# Designing a nanobody against a MerR family regulator

Target, a MerR family transcriptional regulator from Oxalobacteraceae (possibly a single domain of it): MNTDTTQWIILDDSSVCSAQHLIDVSGLSHAELERLIEAGTIVPVEQNAPPVTFSLRYVAIASTARRLRDDFELDVNGMVLALTLLRRIDEMEEQLAAARAQLGQITGTQA

Starting nanobody: QVQLVESGGGLVQPGRSLRLSCAASGYRISNKFVAWYRQAPGKQRELVASILDDGRPLYADSVKGRFTISRDNGKNTVYLQMNSLKPEDTAVYYCNVGWVDYWGQGTQVTVSS

Co-folded model of the target and the binder:
Amino acid sequence: MNTDTTQWIILDDSSVCSAQHLIDVSGLSHAELERLIEAGTIVPVEQNAPPVTFSLRYVAIASTARRLRDDFELDVNGMVLALTLLRRIDEMEEQLAAARAQLGQITGTQA
Amino acid sequence: QVQLVESGGGLVQPGRSLRLSCAASGYRISNKFVAWYRQAPGKQRELVASILDDGRPLYADSVKGRFTISRDNGKNTVYLQMNSLKPEDTAVYYCNVGWVDYWGQGTQVTVSS
């Protein structure tokens, strides 16, 4: 009985996956994935709506976490920190790019 | 704003080759991880290949040895060279930039005799 689909977010069902899928394709353990979720590095689509699903983009992120763990012999805490810092750097680079664009409008167009 | 534009798809016969391109604008993909996914009709979208921050590729088992991912940082573009194409490679191919959940519109690849 699927009579009320108005609450059904048109999530691109082809662009989400389960936690088990992330584990299977990345090589992370269940515990490692849970730590990344707890840290906010991997965020479910809807935290309060079981079953918990994730954007498929996290497959590449989880694979990177596994590689960092293996390449640098990190424990779980080190892996989580490394990924958190990488996300933070990406965010700061985007903020810097946005600020530079705004300054270019102020200084470059008002001469 | 970030835009990803896939191109290079088409209809080809089995055994032939195609090269897909994902051109990025508004986001610099140098030394970042970028991935190609594909979705066949009635199937879940799946990872095909990714290129990591140090340039090392990862491939799905189904395409290993036939597909090569690469990037040209000067053109801000990621490529997927697809050789020895098979009918099971028929799908819409999407590129994705992982940290920011940006997807392109997809490019259709059809492998059919």

The site was mostly helical. On the target, a largely nonpolar stretch from Leu56 to Thr64 included Arg57 and led on to Arg67 and Asp71. A second helical segment presented Leu83 and Leu86, followed by the acidic Asp90, Glu93 and Glu94. Residues are numbered sequentially along each chain, without an antibody numbering scheme.

All structures and binding effects described here were computed, and none was measured. Each trial was made on the best design so far, called the template.

## Trial 1

Phe33Asp, in CDR1, was predicted to diminish binding greatly. The binder's phenyl ring had rested against target Ala60, Ile61 and Thr64, whereas the aspartate variant could not be placed reliably on the target. A short, charged side chain probably covered this patch poorly and was costly to remove from water. The starting design remained the template.

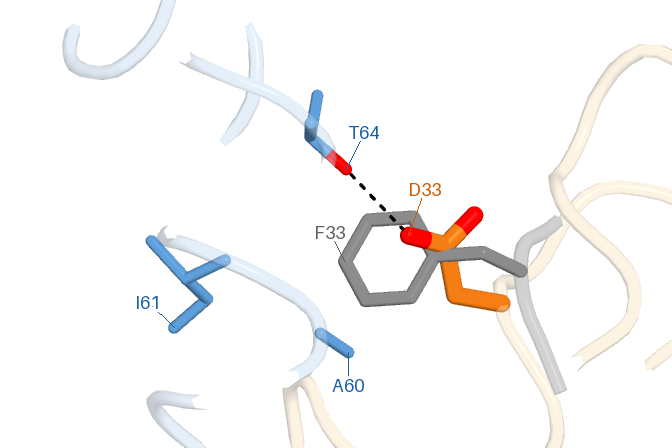
Phe33Asp, with the old side chain in gray, the new one in orange and target Ala60, Ile61 and Thr64 in blue. In every panel, a dashed line is a polar contact in that particular model; the text goes by what most predictions agree on, which may be fewer bonds.

## Trial 2

With Tyr27His, also in CDR1, predicted binding was essentially unchanged. The tyrosine had hydrogen-bonded to target Asp90 and lain against Glu94. Histidine kept the Glu94 contact and moved its hydrogen bond there too. Elsewhere, binder Asn31 gained a hydrogen bond to target Glu93, and binder Leu58 met target Arg67. One polar ring apparently served about as well as the other, and the template kept Tyr27.

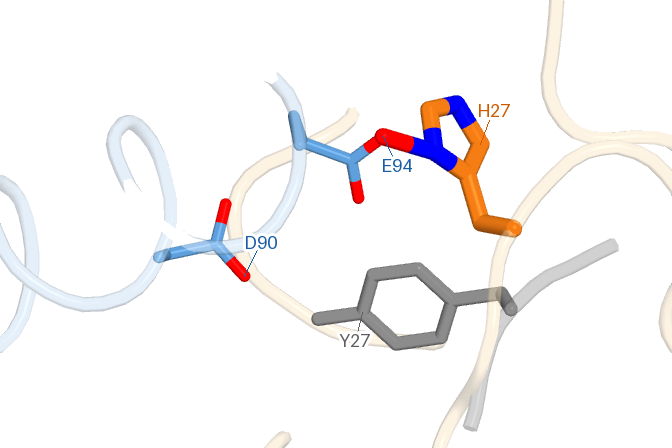
Tyr27His beside target Asp90 and Glu94.

## Trial 3

Phe33Asp/Val100Tyr came out far behind in the prediction and was dropped. Binder Val100, in CDR3, had only grazed target Arg57 and Asp90, and no dependable complex emerged to show what tyrosine did there. Since Phe33Asp had been very costly alone, the result showed only that Val100Tyr did not rescue it.

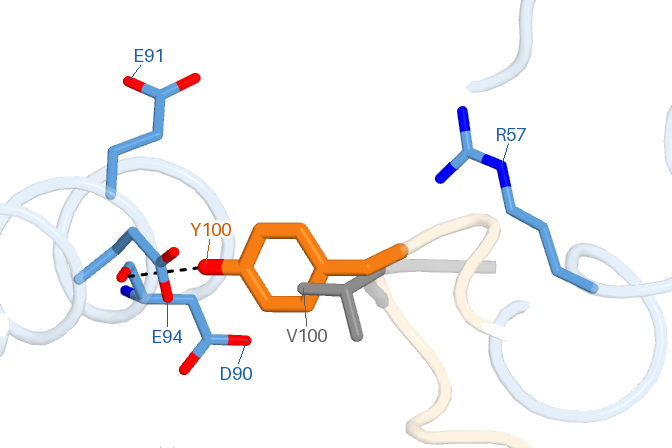
Val100Tyr with target Arg57, Asp90, Glu91 and Glu94.

## Trial 4

Asn31Arg/Leu58Ile was predicted to boost binding. In CDR1, Asn31 had lacked a steady partner, while the longer, positive arginine formed a salt bridge with target Glu93. In CDR2, Leu58 had merely brushed target Ser63, while isoleucine settled against both Ser63 and Arg67. Binder Phe33 lost its contact with target Ala60. The charge pairing, the closer packing or both could explain the gain, and both replacements entered the template.

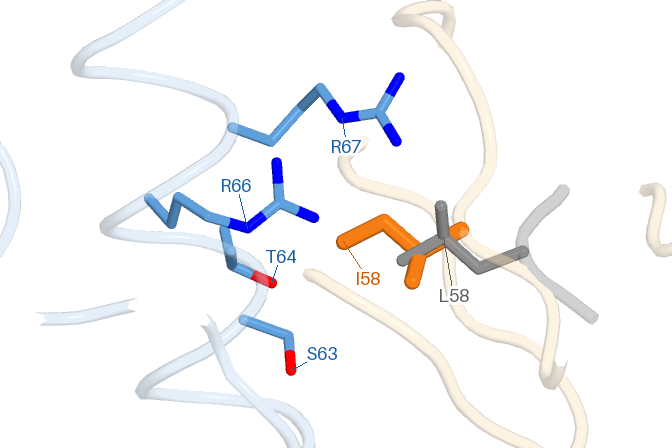
Leu58Ile near target Ser63, Thr64, Arg66 and Arg67.

## Trial 5

Predicted binding was improved by Gly98Pro, in CDR3. Glycine had hardly reached target Ile61. Proline lay against Ala60 and Ile61 and made a backbone hydrogen bond to target Arg57. Its ring plausibly filled space over the nonpolar patch while stiffening the loop.

Binder Phe33 also regained target Ala60, though other changes looked less favorable. Binder Tyr27 and Lys32 lost their polar bonds to target Asp90, and binder Gln39 lost a hydrogen bond to target Ser14. Binder Asp53, paired with target Arg67 in the starting design, now sat near the like charge of Asp90. Pro98 was carried forward.

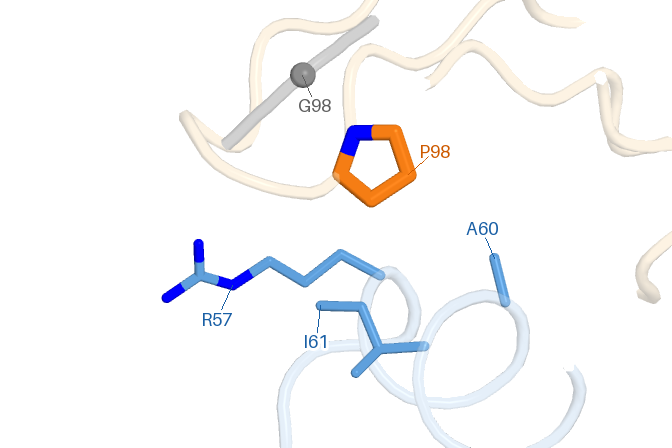
Gly98Pro with target Arg57, Ala60 and Ile61, the previous binder superimposed on the new pose.

## Trial 6

Tyr27Arg was predicted to be deleterious. Where tyrosine had leaned on target Glu94, arginine formed a salt bridge with it and touched Ala97. Binder Lys32 recovered its salt bridge to target Asp90 but stopped packing against Asp90 and Glu93. The binder's Gln39 hydrogen bond returned, and its Asp53 no longer sat close to target Asp90. These mostly attractive changes did not readily explain the result, a reminder that added salt bridges need not improve a design. Tyr27 stayed.

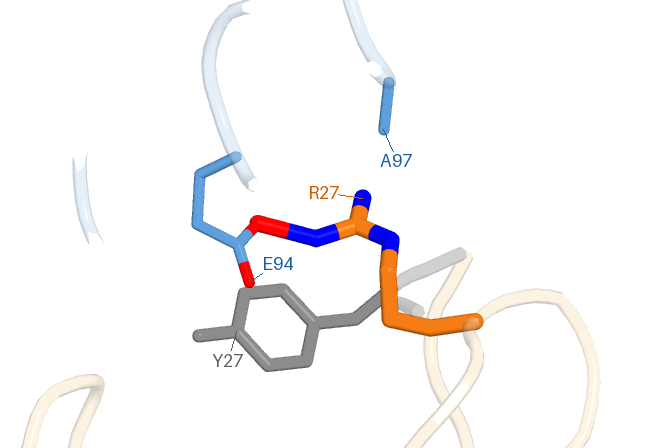
Tyr27Arg next to target Glu94 and Ala97.

## Trial 7

Arg28Thr/Asp53Ser came out ahead in the prediction. In CDR1, threonine preserved the arginine's contact with target Ala97 and added a backbone hydrogen bond to Glu94. In CDR2, the neutral serine only skimmed target Leu86, Ile89 and Asp90, but it removed a negative charge from beside Asp90. Relief of that repulsion was a plausible contributor, although its effect could not be separated from that of Thr28. This variant became the template.

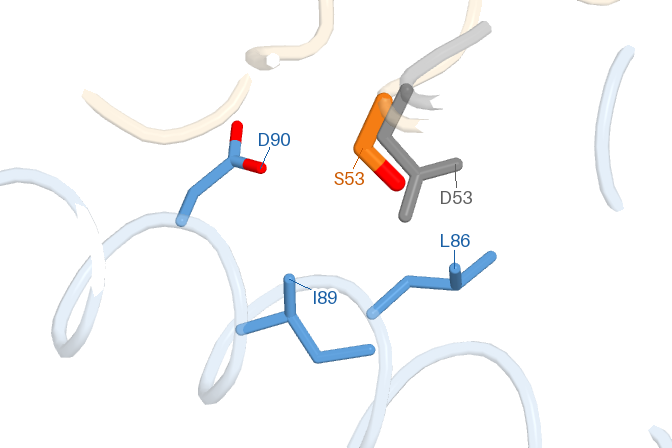
Asp53Ser with target Leu86, Ile89 and Asp90.

## Trial 8

With Tyr27Trp/Thr28Asp, predicted binding was reduced. Despite its size, tryptophan made less contact with target Glu94 than tyrosine had. Aspartate found no steady partner, giving up the threonine's contacts with Glu94 and Ala97. Binder Lys32 traded its packing against target Glu93 and Glu94 for a salt bridge to Asp90, and binder Phe33 lost a backbone hydrogen bond to Asp90. Either the bulkier ring or a new negative charge facing an acidic helix may have unsettled CDR1. Neither replacement was kept.

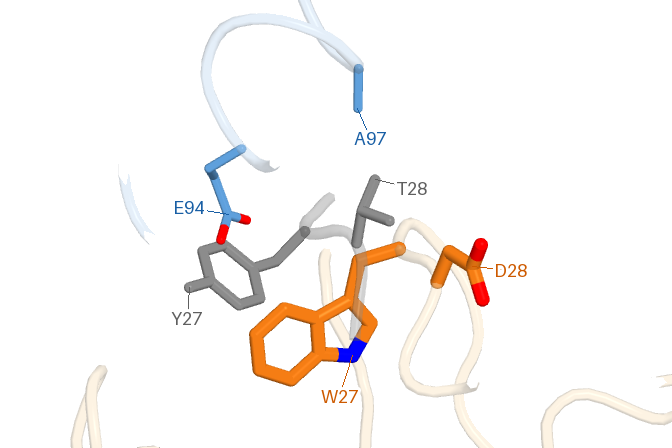
Tyr27Trp/Thr28Asp alongside target Glu94 and Ala97.

## Trial 9

The CDR2 pair Leu52Tyr/Arg56Ser was predicted to be neutral. Leucine had touched target Thr64, whereas tyrosine lay against Leu86 and Asp90, hydrogen-bonding to Asp90 and the Leu86 backbone. Binder Arg56 had formed a salt bridge with target Asp71 while pressing against the like-charged Arg67. Serine gave up both the attraction and the repulsion for a backbone hydrogen bond to Arg67.

Binder Asp54 picked up a contact with target Leu86 as binder Trp99 lost its own, and binder Ile58 regained target Ser63. Gains and losses seemed to cancel, and the template was left as it was.

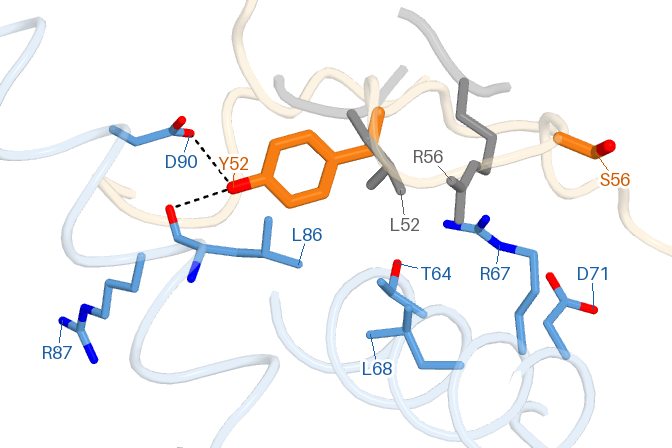
Leu52Tyr/Arg56Ser among target residues including Thr64, Arg67, Asp71, Leu86 and Asp90.

## Trial 10

Lys32Asn/Ile58Thr came out behind in the prediction and was set aside. In the template, Lys32 stretched along target Asp90, Glu93 and Glu94 and formed a salt bridge with Glu94. The shorter, uncharged asparagine reached only Asp90, to which it hydrogen-bonded. Binder Ile58 had fitted against target Thr64 and Arg67, while threonine made only glancing contact with Ser63 and Arg67. Both replacements thinned the interface, so either could have been responsible.

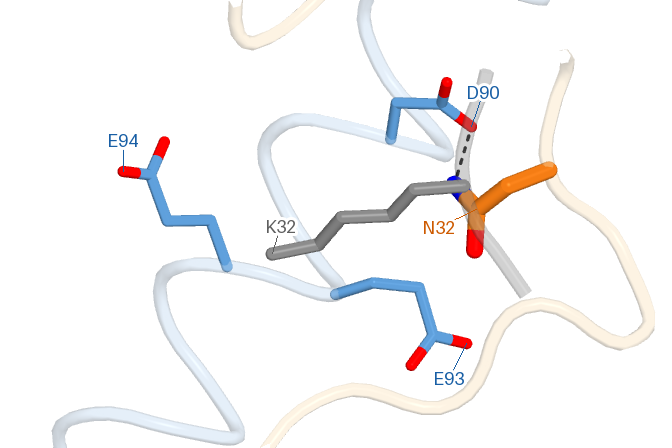
Lys32Asn facing target Asp90, Glu93 and Glu94.

## Trial 11

Arg31His/Ser50Ile was predicted to diminish binding sharply. Histidine, shorter and mostly uncharged, lost the arginine's salt bridge and packing with target Glu93. In CDR2, Ser50 had scarcely met target Ala60, and isoleucine made contact with Val59. The binder shifted on the target, losing the hydrogen bonds from its Thr28 to target Glu94 and from its Gln44 to the target Val16 backbone, as well as the contact of its Leu52 with target Thr64. The missing charge, the extra bulk or both may have moved it. The template was retained.

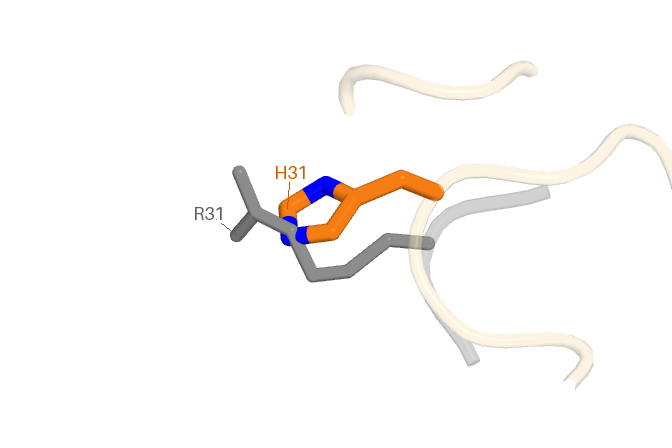
Arg31His, with the previous binder superimposed on the new pose and no target residue near enough to draw.

## Trial 12

Predicted binding was greatly reduced by Tyr27Val/Ser50Tyr, which was discarded. No trustworthy arrangement of the complex was obtained, so the new contacts were unknown. Valine may have been too short to replace the ring against target Glu94, or tyrosine too large for the serine's place near target Ala60.

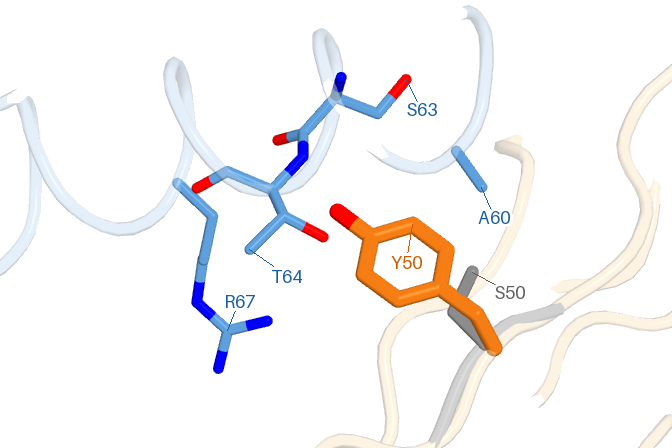
Ser50Tyr overlaid on the template's pose, with target Ala60, Ser63, Thr64 and Arg67.

## Trial 13

Ser50Lys alone was predicted to be strongly deleterious. Serine had made only slight contact with target Ala60, yet lysine left the binder without a reliable placement. Isoleucine, tyrosine and lysine differ in chemistry but are all larger than serine, which suggested limited room at this position, although only lysine was tested in isolation. Ser50 was kept.

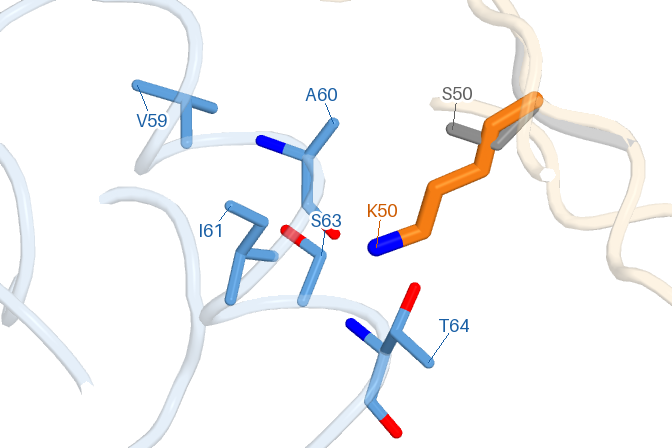
Ser50Lys overlaid on the template's pose, with target Val59, Ala60, Ile61, Ser63 and Thr64.

## Trial 14

Tyr27Phe/Asp101Gln fell far behind the template in the prediction and was not adopted. Binder Asp101, in CDR3, had hydrogen-bonded to target Ser55 and lain against Arg57 in a salt bridge. The variant gave no credible complex. Phenylalanine retained a ring that could in principle meet target Glu94, whereas glutamine removed the charge that paired with Arg57. That made Asp101Gln the likelier cause, though the pair could not establish it.

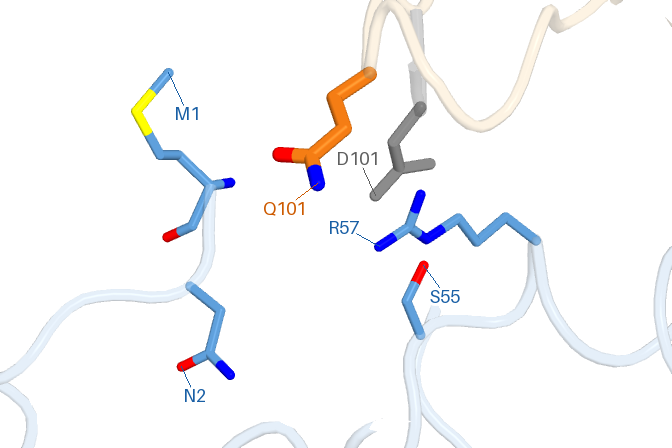
Asp101Gln overlaid on the template's pose, with target Met1, Asn2, Ser55 and Arg57.

## Trial 15

Asp101Thr by itself was predicted to diminish binding severely. Again the complex could not be modelled with confidence. Threonine can form hydrogen bonds but carries no charge, so the result supported the inference that a carboxylate beside target Ser55 and Arg57 helped anchor the binder. The template kept Asp101.

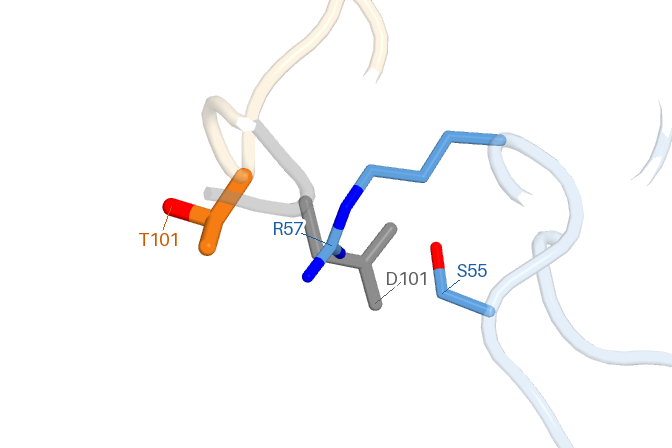
Asp101Thr beside target Ser55 and Arg57.

## Trial 16

With Trp99Met/Asp101Glu, both in CDR3, predicted binding was much reduced. Tryptophan had spanned target Ile61, Leu83, Leu86, Arg87 and Asp90 and made a backbone hydrogen bond to Arg57. Methionine kept most of that packing but lost Leu83 and the hydrogen bond. Glutamate reproduced the aspartate's contacts with target Ser55 and Arg57. In CDR1, Thr28 and Phe33 lost their backbone hydrogen bonds to target Glu94 and Asp90, respectively.

A flexible methionine may have substituted poorly for the broad indole ring, but the longer glutamate could also have displaced the binder. Neither replacement was carried forward.

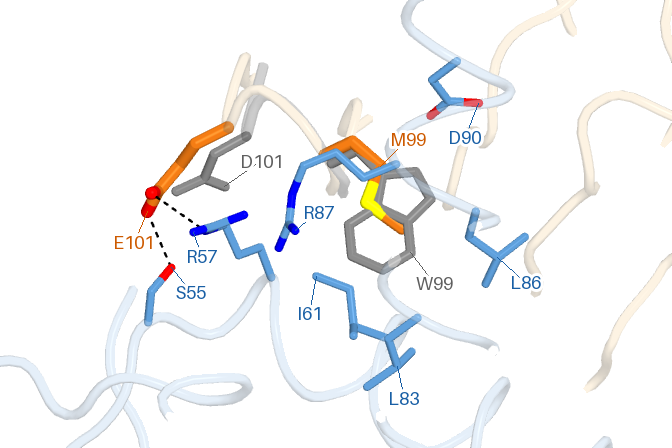
Trp99Met/Asp101Glu with target Ser55, Arg57, Ile61, Leu83, Leu86, Arg87 and Asp90.

## The final design

The best design was the template from trial 7, carrying Arg28Thr/Asn31Arg/Asp53Ser/Leu58Ile/Gly98Pro. It came out far ahead of the starting nanobody in the prediction, with a confidently modelled interface.

Final sequence: QVQLVESGGGLVQPGRSLRLSCAASGYTISRKFVAWYRQAPGKQRELVASILSDGRPIYADSVKGRFTISRDNGKNTVYLQMNSLKPEDTAVYYCNVPWVDYWGQGTQVTVSS

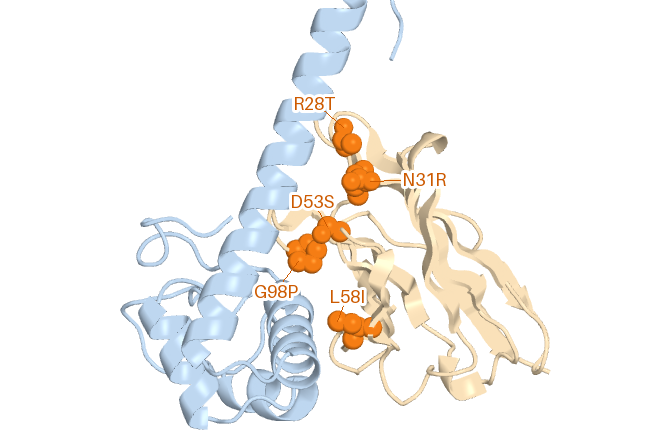
The final complex, with the target in pale blue, the binder in pale orange and the side chains that differ from the start as orange spheres.

## What this target wants from a binder

The predictions favored nonpolar rings at the center of the interface: binder Phe33 and Pro98 over target Ala60 and Ile61, and binder Trp99 reaching from Ile61 across to Leu83 and Leu86. Beside them, they favored aspartate at binder position 101, paired with target Ser55 and Arg57. Framework residues Tyr37, Arg45, Leu47 and Trp103 together covered target Leu56, Val59 and Ala60, but were never varied.

Along the target's acidic helix, the favored binder had long, positive side chains at 31 and 32, threonine at 28 and a small neutral residue at 53. Its isoleucine at 58 fitted against target Thr64 and Arg67. These preferences all came from paired replacements and were individually less certain. Binder position 27 accepted tyrosine or histidine, and positions 52 and 56 tolerated a joint change.

The predictions argued against aspartate at binder position 33, arginine at 27 and loss of the charge at 101. More tentatively, they also disfavored bulk at 50 and acidic binder side chains facing target Asp90 or Glu94.